The target was an N-acetyltransferase from Mycoplasmatota, or possibly one domain of it.

Target sequence: MTDIIKTGNMFHIDSNDKTVAKITYFFEKDDVIVIDHTIVSPELRGQSIAKKLLNTVVEFARENNFKIIPVCSYAVAKLENNDEYSDILYQN

Its binding site spanned several strands and the neighboring loops and helices. The starting design was a 64-residue minibinder with three helices.

Starting sequence: RSAIEEEIIETQGFEDYDPKTFPREVKKFRKRYEVLSKNPNYSEELRRVAREDAELFRRWEAEQ

Computed backbone of the complex, before any changes:
Amino acid sequence: MTDIIKTGNMFHIDSNDKTVAKITYFFEKDDVIVIDHTIVSPELRGQSIAKKLLNTVVEFARENNFKIIPVCSYAVAKLENNDEYSDILYQN
Amino acid sequence: RSAIEEEIIETQGFEDYDPKTFPREVKKFRKRYEVLSKNPNYSEELRRVAREDAELFRRWEAEQ
């Protein structure tokens, strides 16, 4: 079973006491976060791990009324130009 | 599969990798990151991340 935990500005999955996947962010402004890294270990590919991590960050942003600037290519590809996320995408 | 290609797939969360579209996606994102890395409306930390991603993608393109 895959458990996503939050440590600081990182949502991550650990296996055998190692972090095997993570998504990180930093604050650009008090209410705007930048998704800068999505990292999934090769052995986890094909299990929708990046999608699960991204969904967790999206829910976190909605719960806190944050806007998201996607930077890492996965987050850009999934969030931009998608009406499902228009409520939390940062508008410059 | 080159070591640089593997690094891009792993660090960018490319779970839907398709070898037919990968070169086009790399070029698209490299150009995006080059523009982003020079945009003064964003923080230096955001510009640095974009610059690092652009460099990684450029390295892949240079091997093709």

All structures here were computed models of target and binder together, and all outcomes were predicted from them rather than measured. Each variant was compared with the parent sequence, meaning the best design up to that point. Mutations always refer to the binder.

The first variant carried R1S/S43A/L46I. Binder R1 lay near the like-charged target R45, loop residue S43 hydrogen-bonded to target E28, and L46 in helix 3 rested against target F26, V34, I69 and V71. The variant was predicted to bind worse. Alanine lost the E28 bonds, and isoleucine reached only F26 and V34. These losses may have outweighed any relief of charge repulsion.

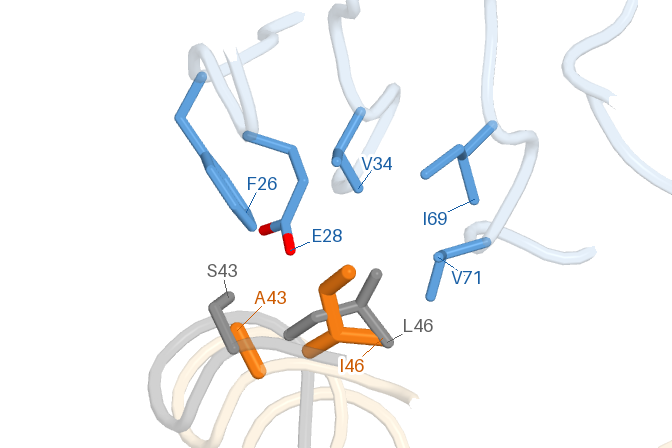
L46I and S43A near target F26, E28, V34, I69 and V71, with old side chains gray, new ones orange and target residues blue. Here and below, any dashes link polar atoms that lie close in one sampled model; the text follows the consensus of the predictions, so the two can differ.

D53H changed a helix 3 aspartate that only grazed target V71. It was predicted to stabilize the complex and entered the parent sequence. Histidine hydrogen-bonded to the backbone of target D36, and binder E52 gained a bond to target H37. Unlike a charged aspartate, histidine can donate a hydrogen bond, which probably suited this strand.

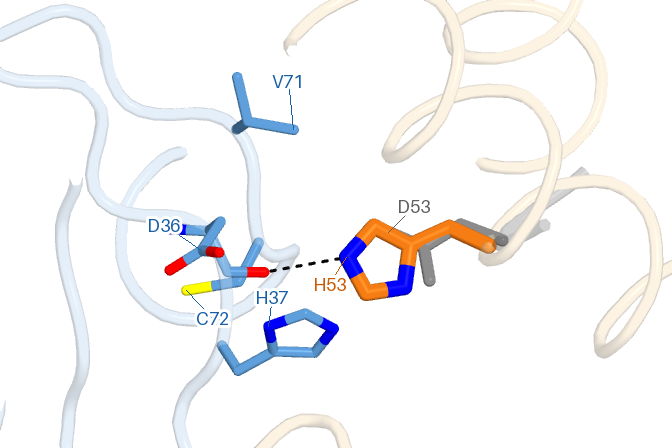
D53H beside target D36, H37, V71 and C72.

E45R reversed the charge of a helix 3 residue lying against target F26. The variant scored level with the parent sequence and was not kept. Arginine still met F26, suggesting that either long side chain could cover the ring.

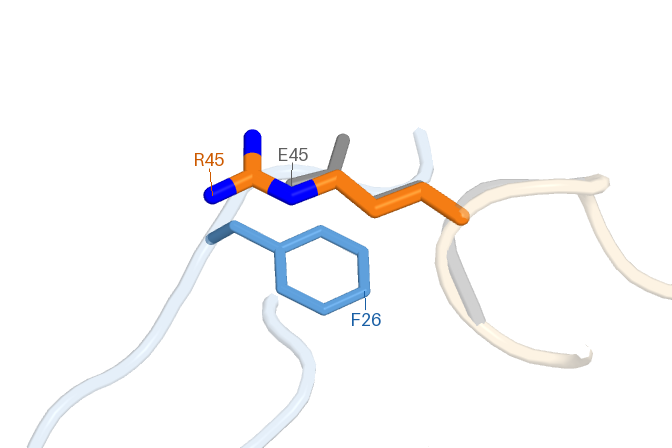
E45R beside target F26.

F29V shrank a helix 2 residue that contacted target S73 and V76. Predicted binding was far worse. Valine hardly reached S73, so the short, branched side chain probably left a gap against this target helix.

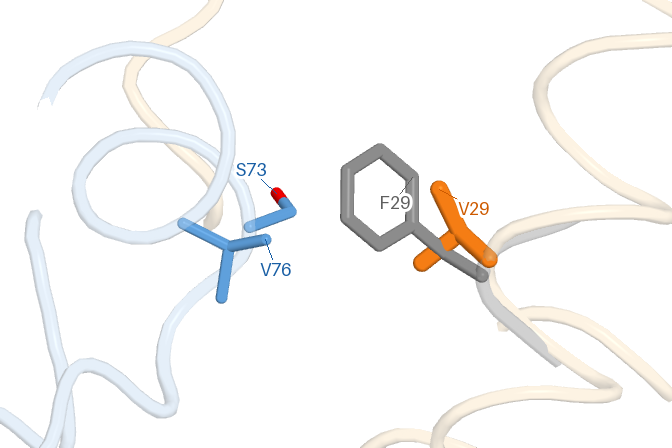
F29V with target S73 and V76.

E10R/Y33F/L46A altered all three helices. Binder E10 paired with the backbone of target V40 and touched S41 and P42. Binder Y33 hydrogen-bonded to the target backbone at V71 and S73, and L46 occupied the hydrophobic patch around target V34. Predicted binding was essentially unchanged, so the parent sequence stayed. R10 kept the backbone pairing, F33 lay against target V71, C72, S73 and V76, and A46 made little contact. Gains and losses may have cancelled.

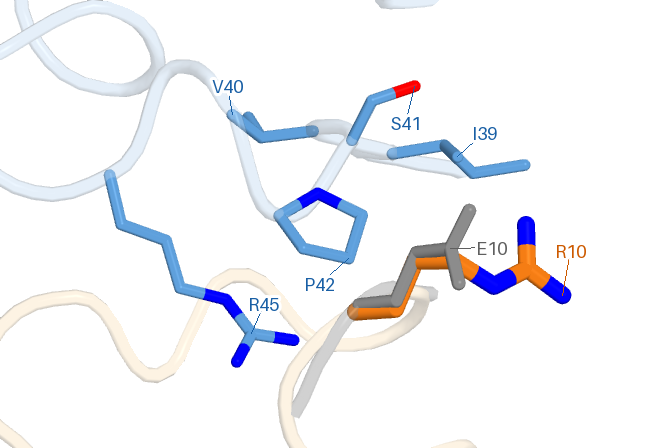
E10R near target V40, S41 and P42.

In E15D/F29H/E52R, the original loop residue E15 hydrogen-bonded to the target backbone from S48 to A50, F29 covered target S73 and V76, and E52 bonded to target H37. This combination scored below the parent sequence. D15 lost the backbone bonds and R52 had no stable partner, while H29 retained both contacts. Either the lost bonds or the more polar ring could have been responsible.

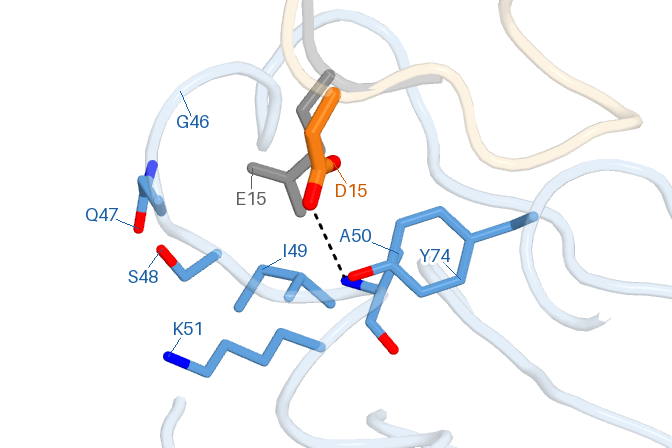
E15D beside target S48, I49 and A50.

R32E/Y33S/E45G/E52R replaced four residues: R32 formed a salt bridge with target E80 and touched V76, Y33 bonded to target V71 and S73, E45 met target F26, and E52 bonded to target H37. The mutations were predicted to destabilize the complex. All four replacements made little or no contact. Shorter side chains and an acid near target E80 were plausible causes, though none was tested alone.

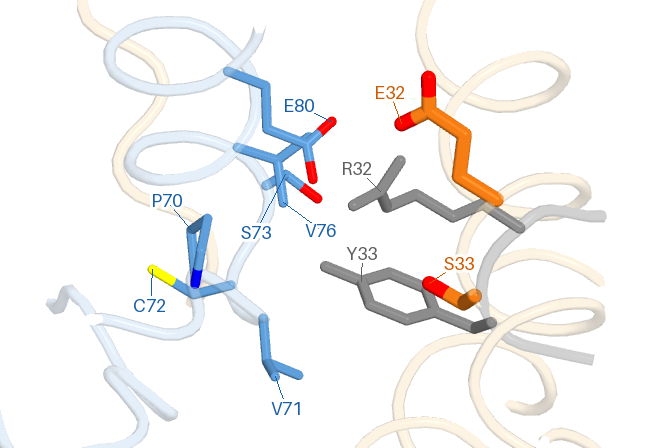
R32E and Y33S with target V71, S73, V76 and E80.

Y42F removed the hydroxyl from a loop tyrosine that touched target I69 and hydrogen-bonded to N92. It scored about the same and was set aside. The ring stayed on I69 without the N92 bond, which therefore seemed dispensable.

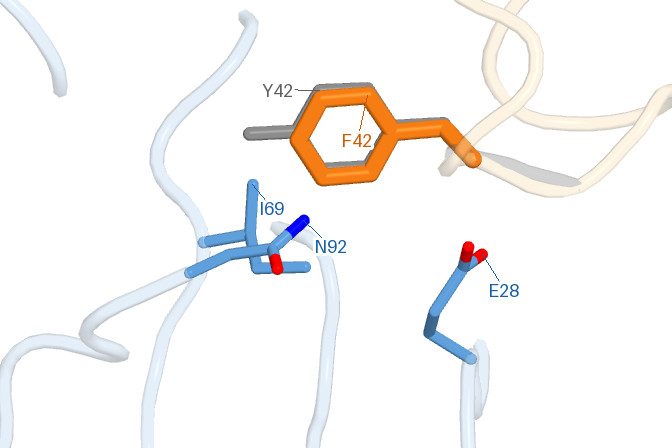
Y42F near target E28, I69 and N92.

Next came T11I/Y33E/N41K/L46F. Binder T11 brushed target T38 and I39, N41 brushed target N92, Y33 bonded to target V71 and S73, and L46 sat in the hydrophobic patch. The variant scored far below the parent sequence. I11 gained a backbone bond to T38 and F46 kept the patch contacts, but E33 scarcely touched V71. Trading an aromatic ring for a charge beside that nonpolar residue was a likely cost.

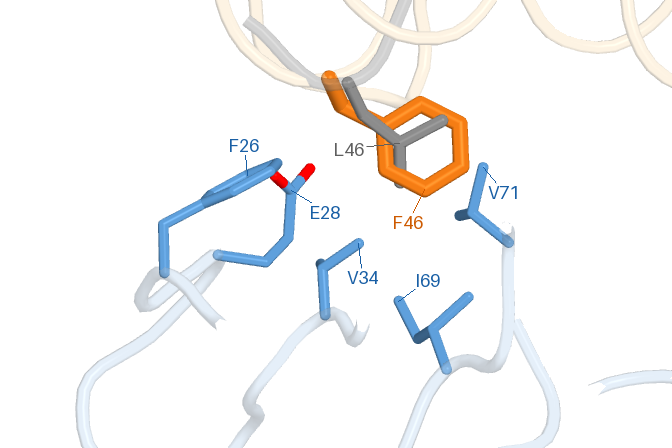
L46F among target F26, V34, I69 and V71.

E10R/Y33F/E45R/W60Y revisited the residues facing target V40, V71 and F26, and added a mutation at W60 in helix 3, which had no lasting target contact. This variant was predicted to bind better and became the parent sequence. F33 spread across target V71, C72, S73 and V76, while binder V49 gained contact with V71 and H53 bonded to its backbone. Y60 remained off the interface. Similar contacts had appeared with E10R/Y33F/L46A without a gain, so retaining L46 or adding the other mutations may have mattered.

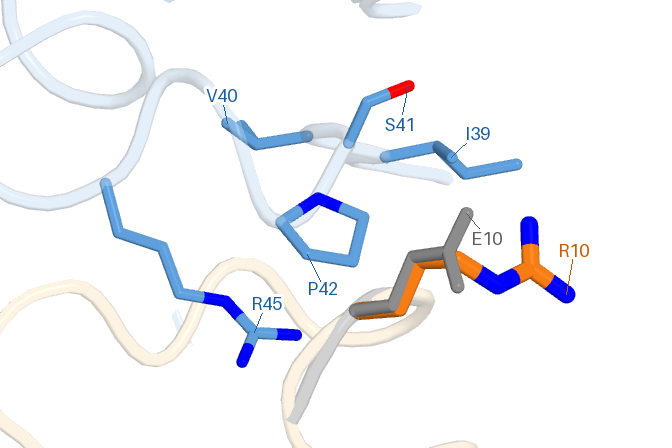
E10R alongside target I39, V40, S41 and P42.

E15D, now alone, shortened the loop glutamate that bonded to the backbone of target I49 and A50. Predicted binding hardly moved, and the mutation was not retained. Aspartate only skimmed target S48 and A50, implying that those bonds contributed little net stability.

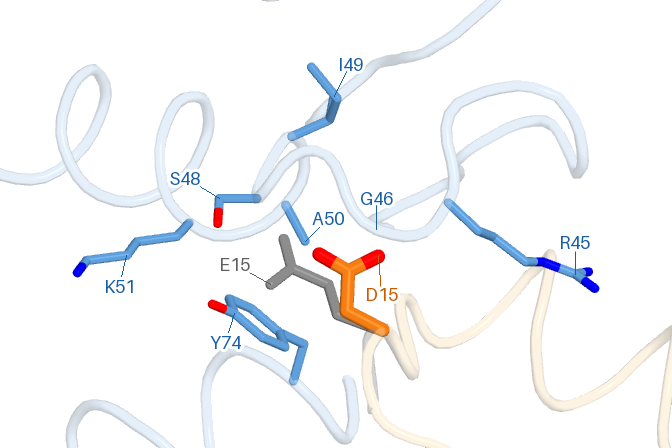
E15D near target G46, S48, I49 and A50.

Q12F replaced a helix 1 glutamine that hydrogen-bonded to target S73 and paired through its backbone with target T38 and Y74. It was predicted to destabilize the complex greatly. Phenylalanine touched S73 but made none of these bonds, and binder G13 also lost its bond to T38. The bulky ring probably disturbed a segment that needed a polar side chain.

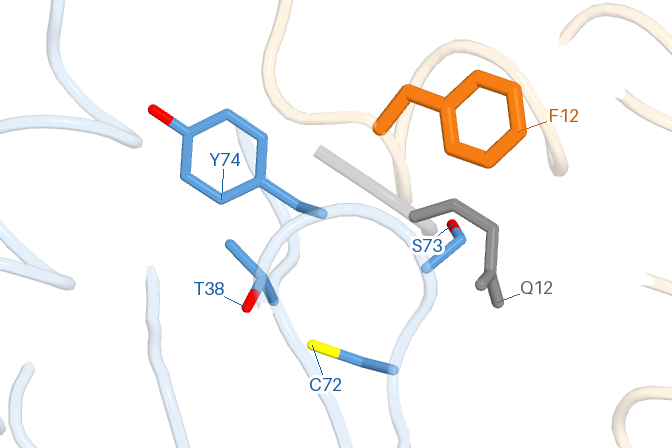
Q12F with target T38, S73 and Y74.

In I9Y/R10L/Y42V/S43K, the original I9 leaned on target R45, R10 paired with target V40, Y42 contacted target I69, Y90 and N92, and S43 bonded to target E28. The variant was predicted to bind much worse. Positions 9, 10 and 43 kept their main partners, whereas V42 lost all of the tyrosine's contacts. The missing ring was a reasonable suspect, although its effect was not isolated.

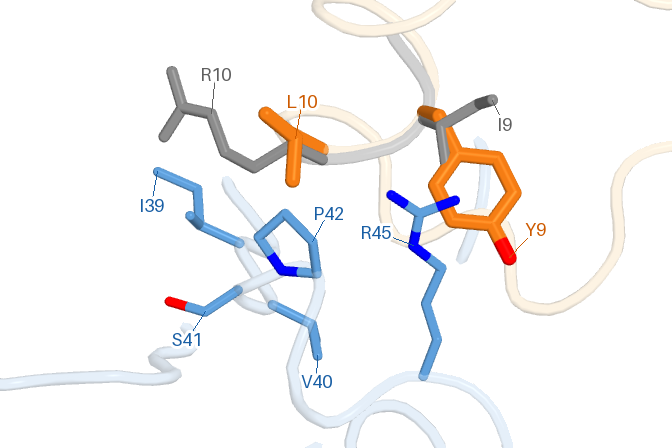
R10L and I9Y near target V40, S41, P42 and R45.

I9F/R10M/F33L/S43Y again changed the residues facing target R45, V40 and E28, together with the ring covering target V71, C72, S73 and V76. It scored far below the parent sequence. L33 barely reached V71, binder L36 and V49 lost their contacts there, and H53 lost its bond to that backbone. Y43 kept only the backbone bond and packing with E28. The ring at 33 may have supported a whole cluster of contacts.

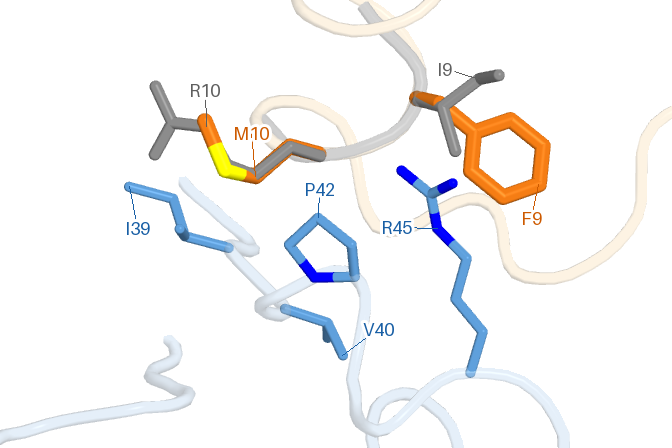
R10M and I9F beside target V40, P42 and R45.

E15L/L36M/L46R altered the acid bonded to target I49 and A50, a helix 2 leucine on target V71, and the leucine in the hydrophobic patch. Strong destabilization was predicted. M36 still met V71, but L15 lost the hydrogen bonds, R46 retained only target I69, and binder Q12 and G13 lost their pairing with target T38. A nonpolar group at a polar site and a charge at a nonpolar one probably both fitted poorly.

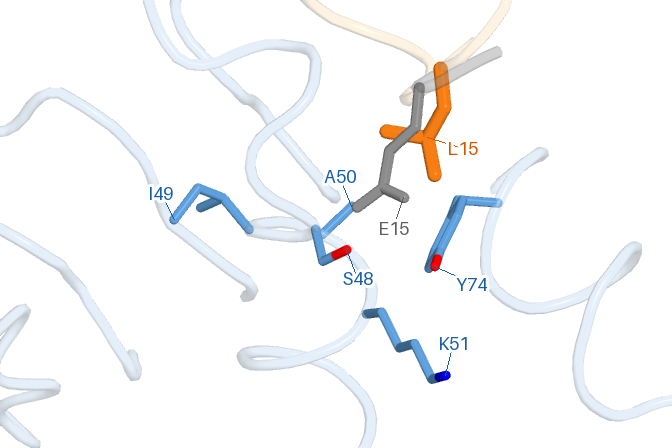
E15L with target S48, I49, A50 and Y74.

L36I moved the branch point of the side chain resting on target V71. The variant scored on a par with the parent sequence, which was retained. Isoleucine merely brushed target P70, so the leucine's contact appeared to be a minor one.

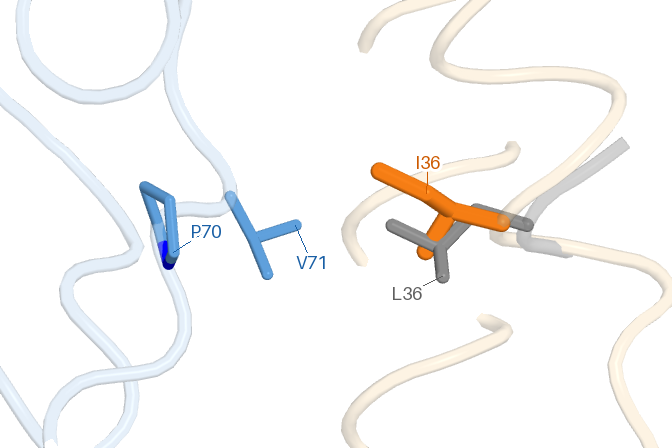
L36I beside target P70 and V71.

E15D/L46A/A54L changed the acid at target S48 to A50, the leucine against target E28, V34, I69 and V71, and a helix 3 alanine with no steady partner. It was predicted to bind better, and all three mutations were carried forward. D15 now bonded to the backbone of target G46 and S48, binder F29 reached target A77, and E52 regained target H37. A46 made little contact and L54 had no stable one. The shifted loop or an effect of L54 within the binder might have helped, but the contacts did not settle this.

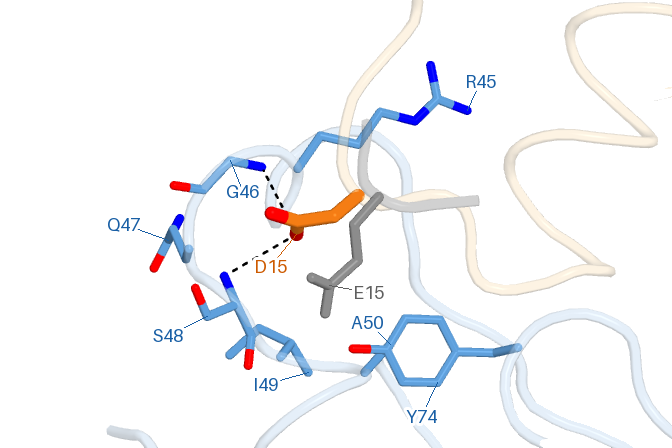
E15D near target G46, Q47, S48 and A50.

I9W/L36M/Y42H replaced I9 on target R45, L36 at the fringe of target P70 and V76, and Y42 on target I69 and Y90. Binding was predicted to be far worse. W9 still met R45, M36 remained peripheral, H42 lost Y90, and binder D15 lost part of its hold on target G46. Extra bulk at 9 or a smaller, more polar ring at 42 could have contributed.

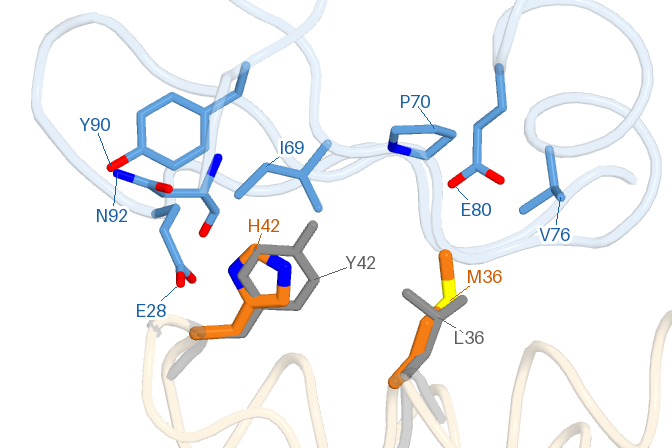
Y42H and L36M with target I69, P70, V76 and Y90.

The best design overall carried E10R/E15D/Y33F/E45R/L46A/D53H/A54L/W60Y. It was predicted to bind far better than the starting design, and its interface was modeled with confidence.

Final sequence: RSAIEEEIIRTQGFDDYDPKTFPREVKKFRKRFEVLSKNPNYSERARRVAREHLELFRRYEAEQ

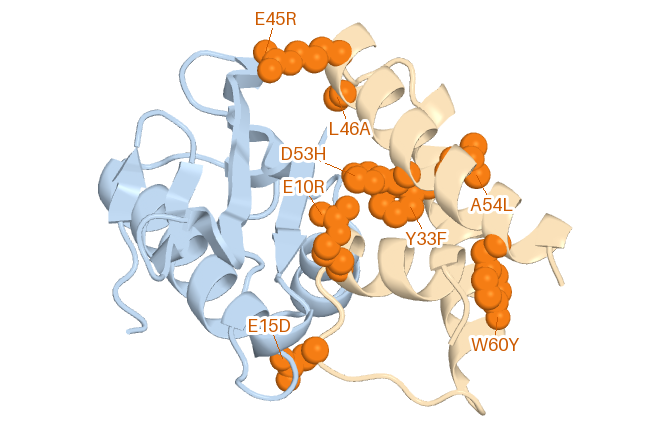
The final complex, with the target pale blue, the binder pale orange and side chains that differ from the start as orange spheres.

Against this target, the predictions favored a binder that gripped the region around target S73 with a hydrogen-bonding glutamine at 12 and a phenylalanine at 29, and offered histidine at 53 to the backbone of target D36 and V71. Single mutations supported these three choices. Combined mutations also pointed to phenylalanine or tyrosine at 33, over target V71, and at 42, against target I69. Around this core, the best model placed an acid at 15 beside the target loop from G46 to S48, arginine at 32 opposite target E80, and serine at 43 on target E28.

The predictions tolerated either charge at binder positions 10 and 45 and, in combination, alanine at 46. They disfavored phenylalanine at 12 and loss of the six-membered rings at 29, 33 or 42. Aromatic residues at 9, leucine at 15 and arginine at 46 appeared only in combinations predicted to bind much worse, making them choices to avoid on less certain evidence.